# A nanobody against a Tremellales DnaJ domain-containing protein, swap by swap

Target, a DnaJ domain-containing protein from Tremellales: MASLLSPLLWSFIPAQLTTTLLPHLSTHLPALFPPSPARTPQYAKNYRNVYTLLITGYLAYTLLQHDTTRGEDLYALLGVSRTVDDEGLKRAFRALSRRYHPDRAGESGGGVFILVRQAYEVLSDPIRRYAYDR

Starting nanobody, numbered sequentially along the chain: QVQLVESGGGLVQAGGSLRLSCTASGRTSSIYQMAWFRQAPGKEREFLATVALSTGTTYYMDSVKGRFTISRDKGKNTVYLQMDSLKPEDTAVYYCTADVYGPRPLEYWGQGTQVTVSS

The predicted pose of the binder on its target:
Amino acid sequence: MASLLSPLLWSFIPAQLTTTLLPHLSTHLPALFPPSPARTPQYAKNYRNVYTLLITGYLAYTLLQHDTTRGEDLYALLGVSRTVDDEGLKRAFRALSRRYHPDRAGESGGGVFILVRQAYEVLSDPIRRYAYDR
Amino acid sequence: QVQLVESGGGLVQAGGSLRLSCTASGRTSSIYQMAWFRQAPGKEREFLATVALSTGTTYYMDSVKGRFTISRDKGKNTVYLQMDSLKPEDTAVYYCTADVYGPRPLEYWGQGTQVTVSS
């Protein structure tokens, strides 16, 4: 259902949002969107710019949502709070590694081990943890 | 409905000045900007200038920048076009437009006022 409706949504909803937003943008941000009547070259430029921003922003949101959804599971995956210190992270990682290591947990446990390892790699690095938490 | 009435057109000598006015009536609460166009004999309509009614922000085409000034009467749905240093090439029918909020661009047009610049 979503795939059959997506082309219509891509052409209709961004166009409607652009048409609705543009008068307000021209009024409040005239340096970026000079006020112009319909059927003028400046209006076409303004329309194209807003439409492009909406599409680009939605695609960026979708990509970030994919990463954020994956990343938001990191603390839950390790079974720890978002305020955990390095020692708490190490304890959780060691406990889950012992439980889900491929040698002990078999094929189905190996998938969990990879996720546990990835979560620990992000959260144990202060730079990557800061980026994830933002 | 929105009705637009232009006034102030007429005959003027080259180098002279003329001020056009346009008043909107009817359902004016949804108008967010007003603009001026002109159409010379045998030419396509040309956009000149627009003003946002709430902020007074203006935008001009290069062909009239520095000679024409658009303004609005704050608190009213009236706009003006001050035309200075008029040339015979400025001879045209001048139209006022109003753009309204809505799901698609909707603009209203006046009947136009004749401006004739003699040499």

Every structure here was predicted, and every statement about binding was inferred from those models rather than measured.

## Tyr32Arg and Thr57Leu

The candidate carrying Tyr32Arg and Thr57Leu was predicted to bind worse than the starting design, which remained the incumbent. In the binder, Tyr32 of CDR1 had rested against the target's Pro23, and Thr57 of CDR2 against its Pro30 and Pro35. Aromatic faces pair well with proline rings, so losing the tyrosine may have mattered, but the candidate could not be placed reliably enough to tell.

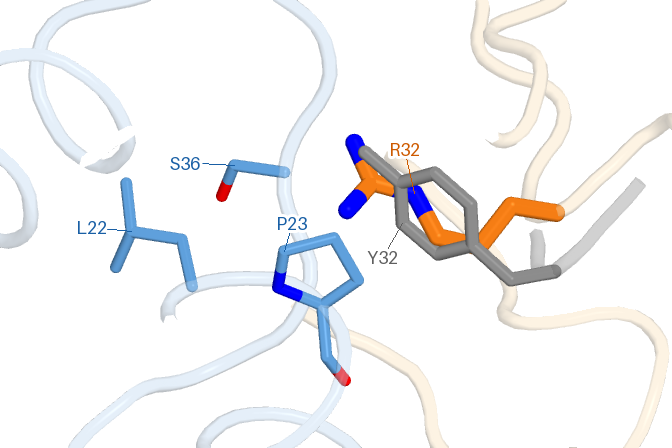
Tyr32Arg, with the old side chain in gray, the new one in orange and target residues Leu22, Pro23 and Ser36 in blue. Throughout, dashed lines are the polar contacts of just the one model drawn; some don't hold up in repeat predictions, and the text doesn't count them.

## Thr55Phe, Asp99Glu and Tyr101His

Together, Thr55Phe, Asp99Glu and Tyr101His reduced predicted binding. Binder Thr55 had met Thr27 on a target helix, Tyr101 had covered that helix's Pro23 and His24, and Asp99 had only grazed target Ser36 and Pro37. A bulkier residue at 55 or a smaller ring at 101 could have spoiled the helix fit, though no dependable pose emerged.

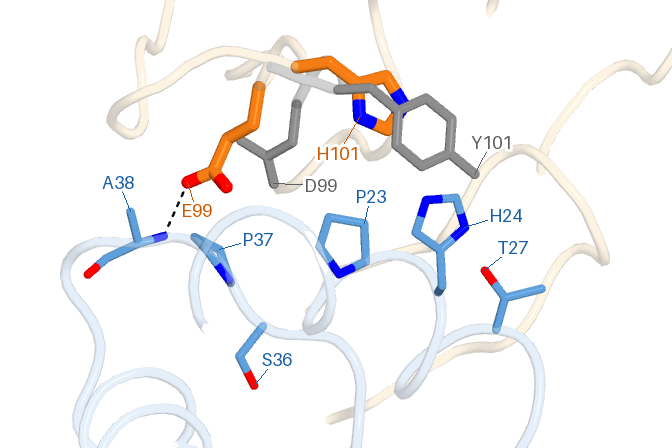
Asp99Glu and Tyr101His with target residues Pro23, His24, Ser36 and Pro37.

## Thr50Ile and Tyr59Ala

With Thr50Ile and Tyr59Ala, predicted binding was essentially unchanged, and the incumbent stayed. Isoleucine extended position 50's reach from target Pro35 to Ser36 and Pro37. Alanine barely reached Pro35 and gave up the tyrosine's contact with target Pro34 and hydrogen bond to Gln42; binder Phe47 also left target Thr40. A gain in packing may have offset these losses.

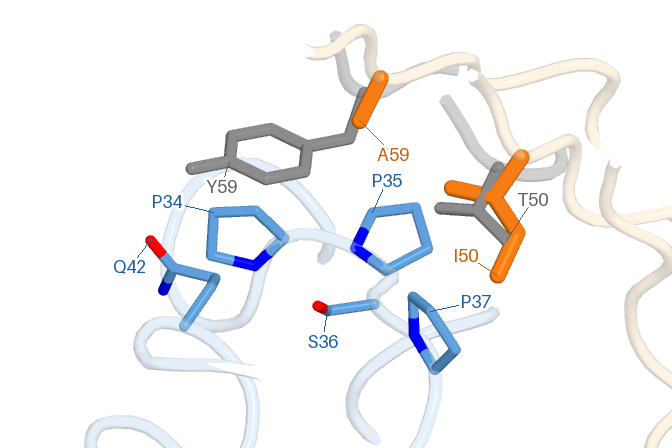
Thr50Ile and Tyr59Ala with target residues Pro34 to Pro37 and Gln42.

## Tyr32Ile, Ala35Ser and Gly102Glu

The combination of Tyr32Ile, Ala35Ser and Gly102Glu underperformed in silico. Its placement was uncertain, so only the old contacts offered clues. Isoleucine removed the ring that had faced target Pro23, while the other swaps added polarity where the binder had lightly brushed target Pro37 and Thr19.

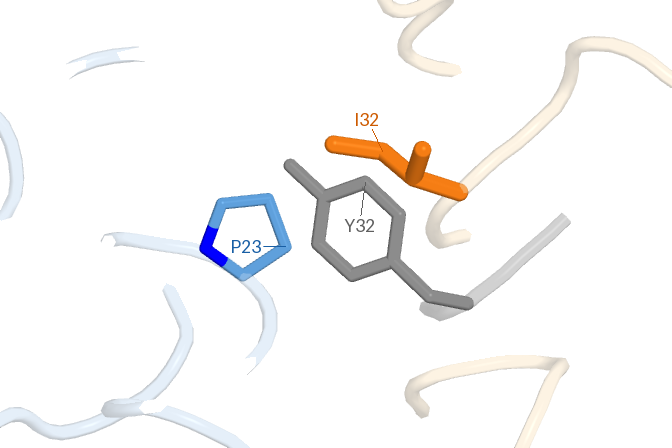
Tyr32Ile beside target residue Pro23.

## Thr50Phe and Asp99Met

Predicted binding was weaker after Thr50Phe and Asp99Met, and no convincing complex formed in the model. Both original residues had faced the target loop, Thr50 at its Pro35 and Asp99 loosely at its Ser36 and Pro37. Hydrophobic side chains generally suit proline, but these may have been too large for the space.

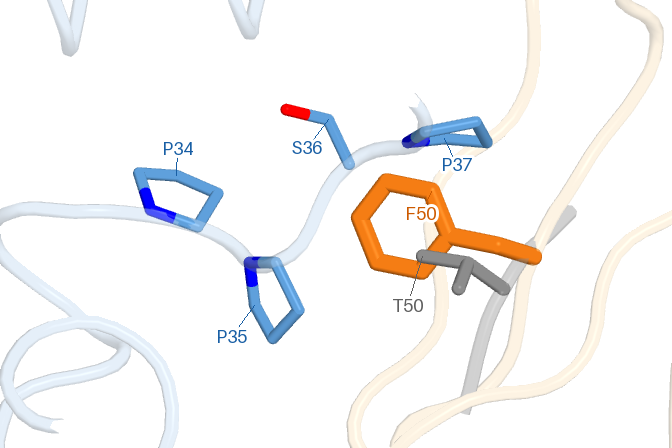
Thr50Phe with target residues Pro34 to Pro37.

## Thr50Val, Tyr101Asp and Gly102Asp

Thr50Val, Tyr101Asp and Gly102Asp were jointly predicted to impair binding, and left the pose unresolved. Valine preserved threonine's shape at the position facing target Pro35. The CDR3 swaps were more drastic, removing the ring over target Pro23 and His24 and introducing adjacent negative charges, which are costly to bury. That made them the likelier cause.

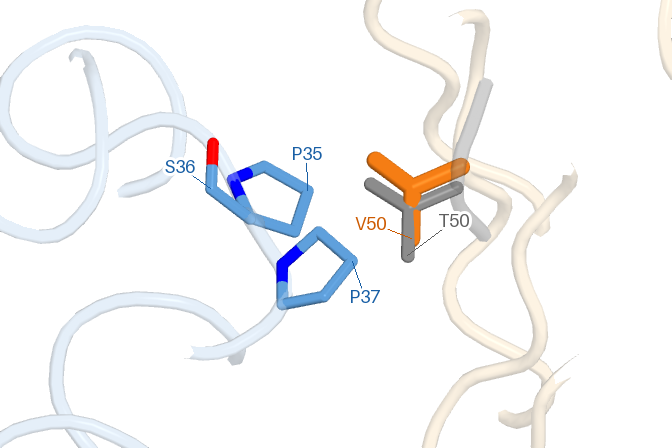
Thr50Val with target residues Pro35, Ser36 and Pro37.

## Tyr32Asn, Gly102Ser and Pro103Ala

A candidate with Tyr32Asn, Gly102Ser and Pro103Ala was predicted to bind worse. Asparagine offered little nonpolar surface to replace the tyrosine on target Pro23. Binder Gly102 and Pro103 had only skimmed the helix around target Thr19, but glycine and proline strongly influence backbone shape, so CDR3 may have shifted. The modelled complex was too doubtful to check either idea.

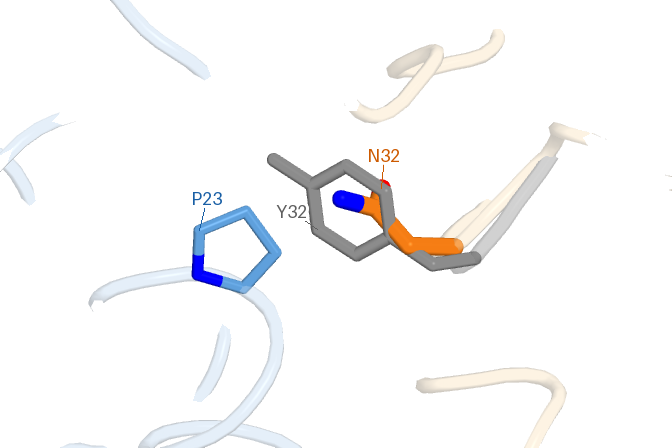
Tyr32Asn near target residue Pro23, with the variant laid onto the incumbent's pose.

## Tyr59Trp and Arg104Pro

Pairing Tyr59Trp with Arg104Pro reduced predicted binding and gave no trustworthy pose. Binder Tyr59 had lain against target Pro34 and Pro35 and hydrogen-bonded to Gln42, an arrangement the larger tryptophan might not reproduce. Binder Arg104 had scarcely reached target Thr19, but proline there could have constrained CDR3 unfavorably.

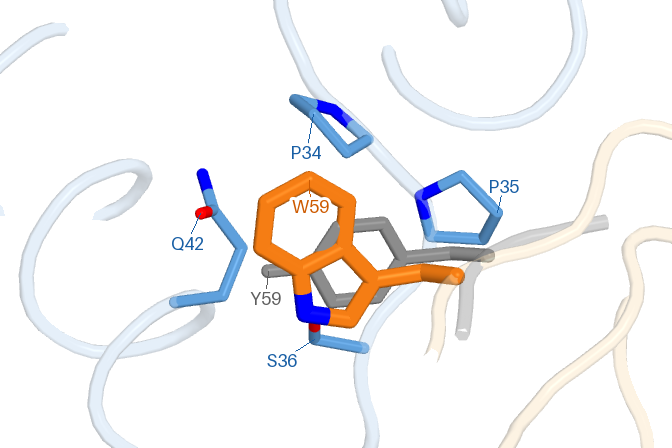
Tyr59Trp with target residues Pro34, Pro35, Ser36 and Gln42.

## Thr50Val and Ala52Leu

The candidate with Thr50Val and Ala52Leu outperformed the starting design in silico and became the incumbent. Valine kept target Pro35 and added Pro37. Where alanine had made no steady contact, leucine bridged Ser26 on the target helix and Pro35 on its loop. Elsewhere, binder Pro103 gained a backbone hydrogen bond to target Thr19, while binder Thr55 lost target Thr27.

Moderately sized nonpolar side chains seemed to suit this proline-rich surface. Thr50Val had also appeared in an underperforming candidate, a reminder that a group's outcome cannot be assigned to each of its swaps.

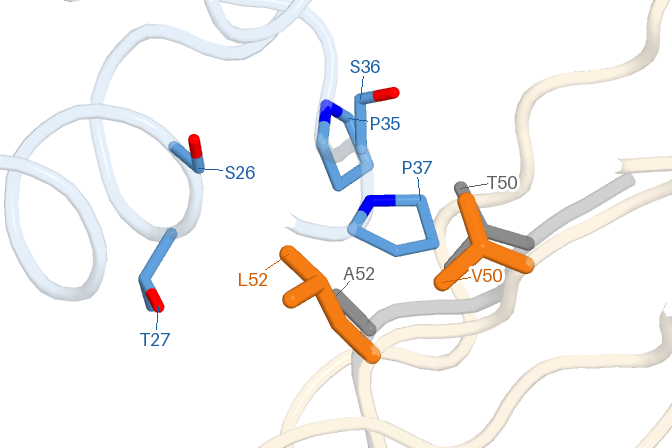
Thr50Val and Ala52Leu with target residues Ser26, Thr27 and Pro35 to Pro37.

## Tyr32Arg and Ser54Leu

Adding Tyr32Arg and Ser54Leu weakened predicted binding. Arginine still lay against target Pro23, and leucine, like serine, hardly met target Thr27. The losses appeared elsewhere: binder Leu52 left target Ser26, and binder Tyr101 left Pro23 and His24. The swaps apparently disturbed the wider fit along the helix while preserving their own contacts.

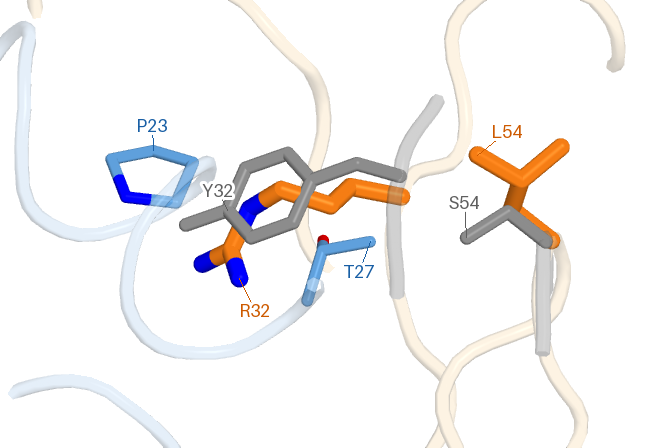
Tyr32Arg and Ser54Leu with target residues Pro23 and Thr27.

## Val50Thr, Leu52Glu and Pro103Ile

With Val50Thr, Leu52Glu and Pro103Ile, the nanobody was predicted to bind far worse and had no reliable placement. Glutamate put a charge where leucine had spanned target Ser26 and Pro35, and threonine restored a hydroxyl beside the loop prolines. This added polarity plausibly hurt, although replacing Pro103, whose backbone had bonded to target Thr19, may have contributed.

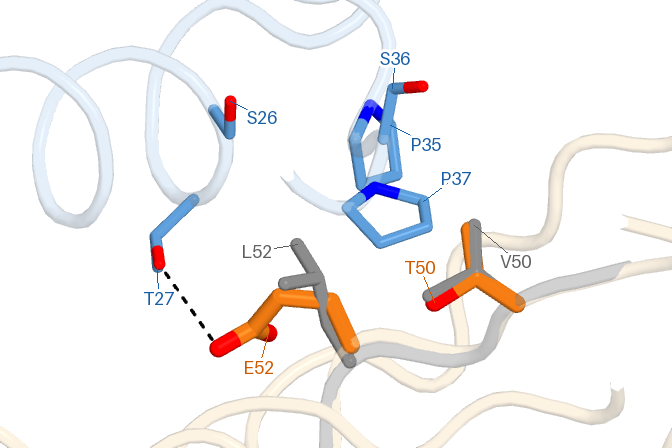
Val50Thr and Leu52Glu with target residues Ser26, Thr27 and Pro35 to Pro37.

## Val50Thr, Ser54Asp and Pro103Tyr

Val50Thr, Ser54Asp and Pro103Tyr underperformed in silico as a set. Threonine retained valine's contacts with target Pro35 and Pro37, while aspartate lost serine's faint touch on target Thr27. Tyrosine leaned on target Gln16, and the backbone hydrogen bond moved there from Thr19. These modest changes did not clearly explain the result.

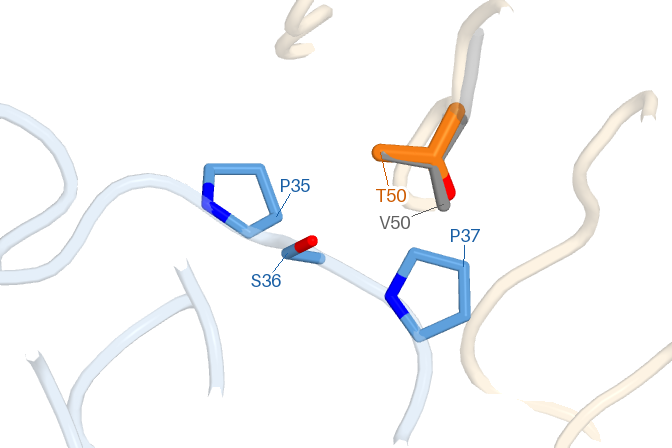
Val50Thr with target residues Pro35, Ser36 and Pro37.

## Ser54Thr, Tyr59Gln and Glu107Asp

Predicted binding improved with Ser54Thr, Tyr59Gln and Glu107Asp, and all were carried into the new incumbent. Threonine turned a glancing contact with target Thr27 into a hydrogen bond. Glutamine stayed against target Pro34 and Pro35 but lost Gln42, and the shorter aspartate kept the salt bridge to target Arg39.

The target loop also gained partners: its Pro37 met binder Ala35, its Thr40 met binder Phe37, and its Ala38 backbone hydrogen-bonded to binder Asp99. This closer seating may have outweighed the loss of binder Thr57's contact with target Pro30 and binder Pro103's bond to target Thr19.

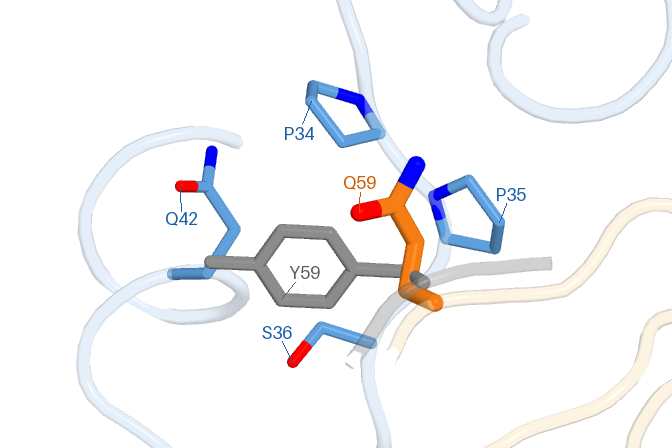
Tyr59Gln with target residues Pro34, Pro35, Ser36 and Gln42.

## Thr97Ile and Pro103Ser

The swaps Thr97Ile and Pro103Ser were predicted to impair binding. Locally little changed, as position 97 still grazed target Pro37 and serine took over proline's contact with target Gln16. However, binder Phe37 lost target Thr40, and binder Asp99 lost its bond to target Ala38, suggesting an indirect loosening around the loop.

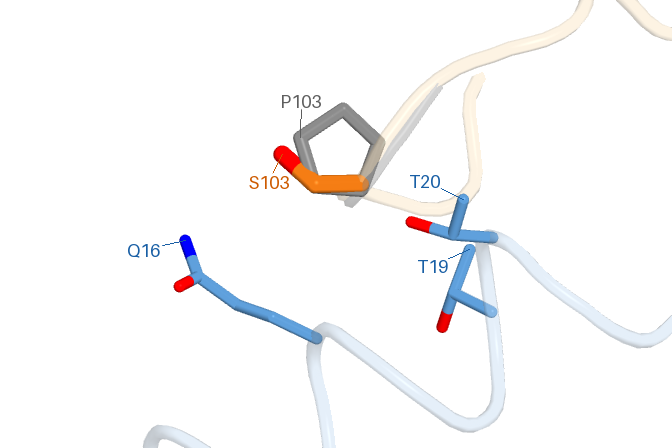
Pro103Ser with target residues Gln16, Thr19 and Thr20.

## Leu52Gly, Asp99Asn and Arg104Tyr

Predicted binding was far weaker with Leu52Gly, Asp99Asn and Arg104Tyr, and no credible pose remained. Glycine deleted the side chain bridging target Ser26 and Pro35, asparagine neutralized the group bonded to target Ala38, and tyrosine replaced an arginine at the fringe of target Thr19. As with Leu52Glu, a large drop accompanied removal of the leucine, although neither candidate isolated it.

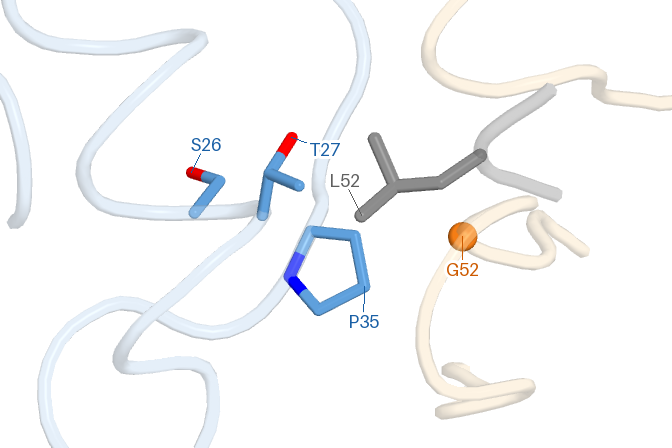
Leu52Gly with target residues Ser26, Thr27 and Pro35.

## Arg104Val and Pro105Thr

The candidate bearing Arg104Val and Pro105Thr was predicted to bind better and replaced the incumbent. Valine, like arginine, only brushed target Thr19. Threonine exchanged proline's contact with Thr19 for packing and a hydrogen bond with target Tyr43, and binder Asp107 gained contact with target Ala38. Threonine's methyl and hydroxyl suit a tyrosine partner, offering a plausible explanation, though valine may also have helped.

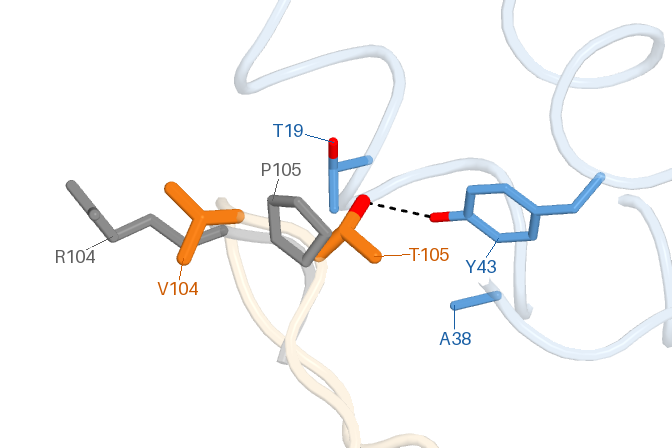
Pro105Thr and Arg104Val with target residues Thr19, Ala38 and Tyr43.

## The resulting design

The best design carried Thr50Val, Ala52Leu, Ser54Thr, Tyr59Gln, Arg104Val, Pro105Thr and Glu107Asp. It was predicted to bind far better than the start, with moderate confidence in its modelled interface.

Final sequence: QVQLVESGGGLVQAGGSLRLSCTASGRTSSIYQMAWFRQAPGKEREFLAVVLLTTGTTQYMDSVKGRFTISRDKGKNTVYLQMDSLKPEDTAVYYCTADVYGPVTLDYWGQGTQVTVSS

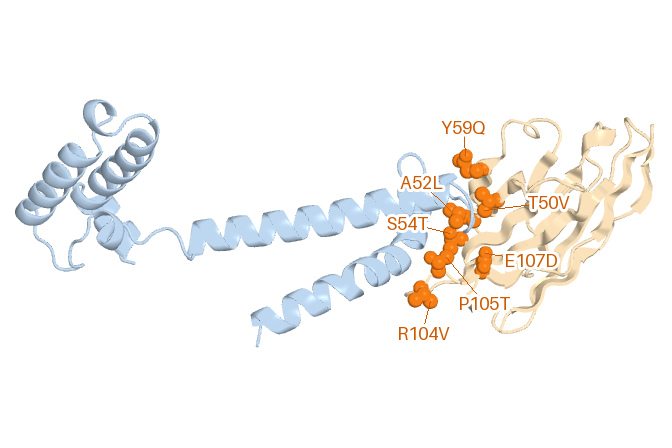
The whole final complex, with the target in pale blue, the binder in pale orange and side chains that differ from the start as orange spheres.

## What this target wants from a binder

The predictions favored close, largely nonpolar packing around the target's Pro34 to Thr40 loop. Binder Ala35, Phe37, Phe47 and Val50 surrounded target Pro37, while binder Leu52, Thr57 and Gln59 covered target Pro35. Medium aliphatic side chains at 50 and 52 fared best, along with tyrosines at 32 and 101 against target Pro23.

Around that core, the models favored specific polar partners: binder Gln33 and Asp99 for the target backbone at Ser36 and Ala38, threonines at 54 and 105 for target Thr27 and Tyr43, and an acid at 107 for target Arg39, which binder Trp109 also flanked.

The predictions argued against charge or glycine at 52, an aromatic ring at 50, and replacing binder Tyr32, Asp99, Tyr101, Gly102 or Pro103. Because every candidate combined swaps, these preferences for individual positions remained inferences.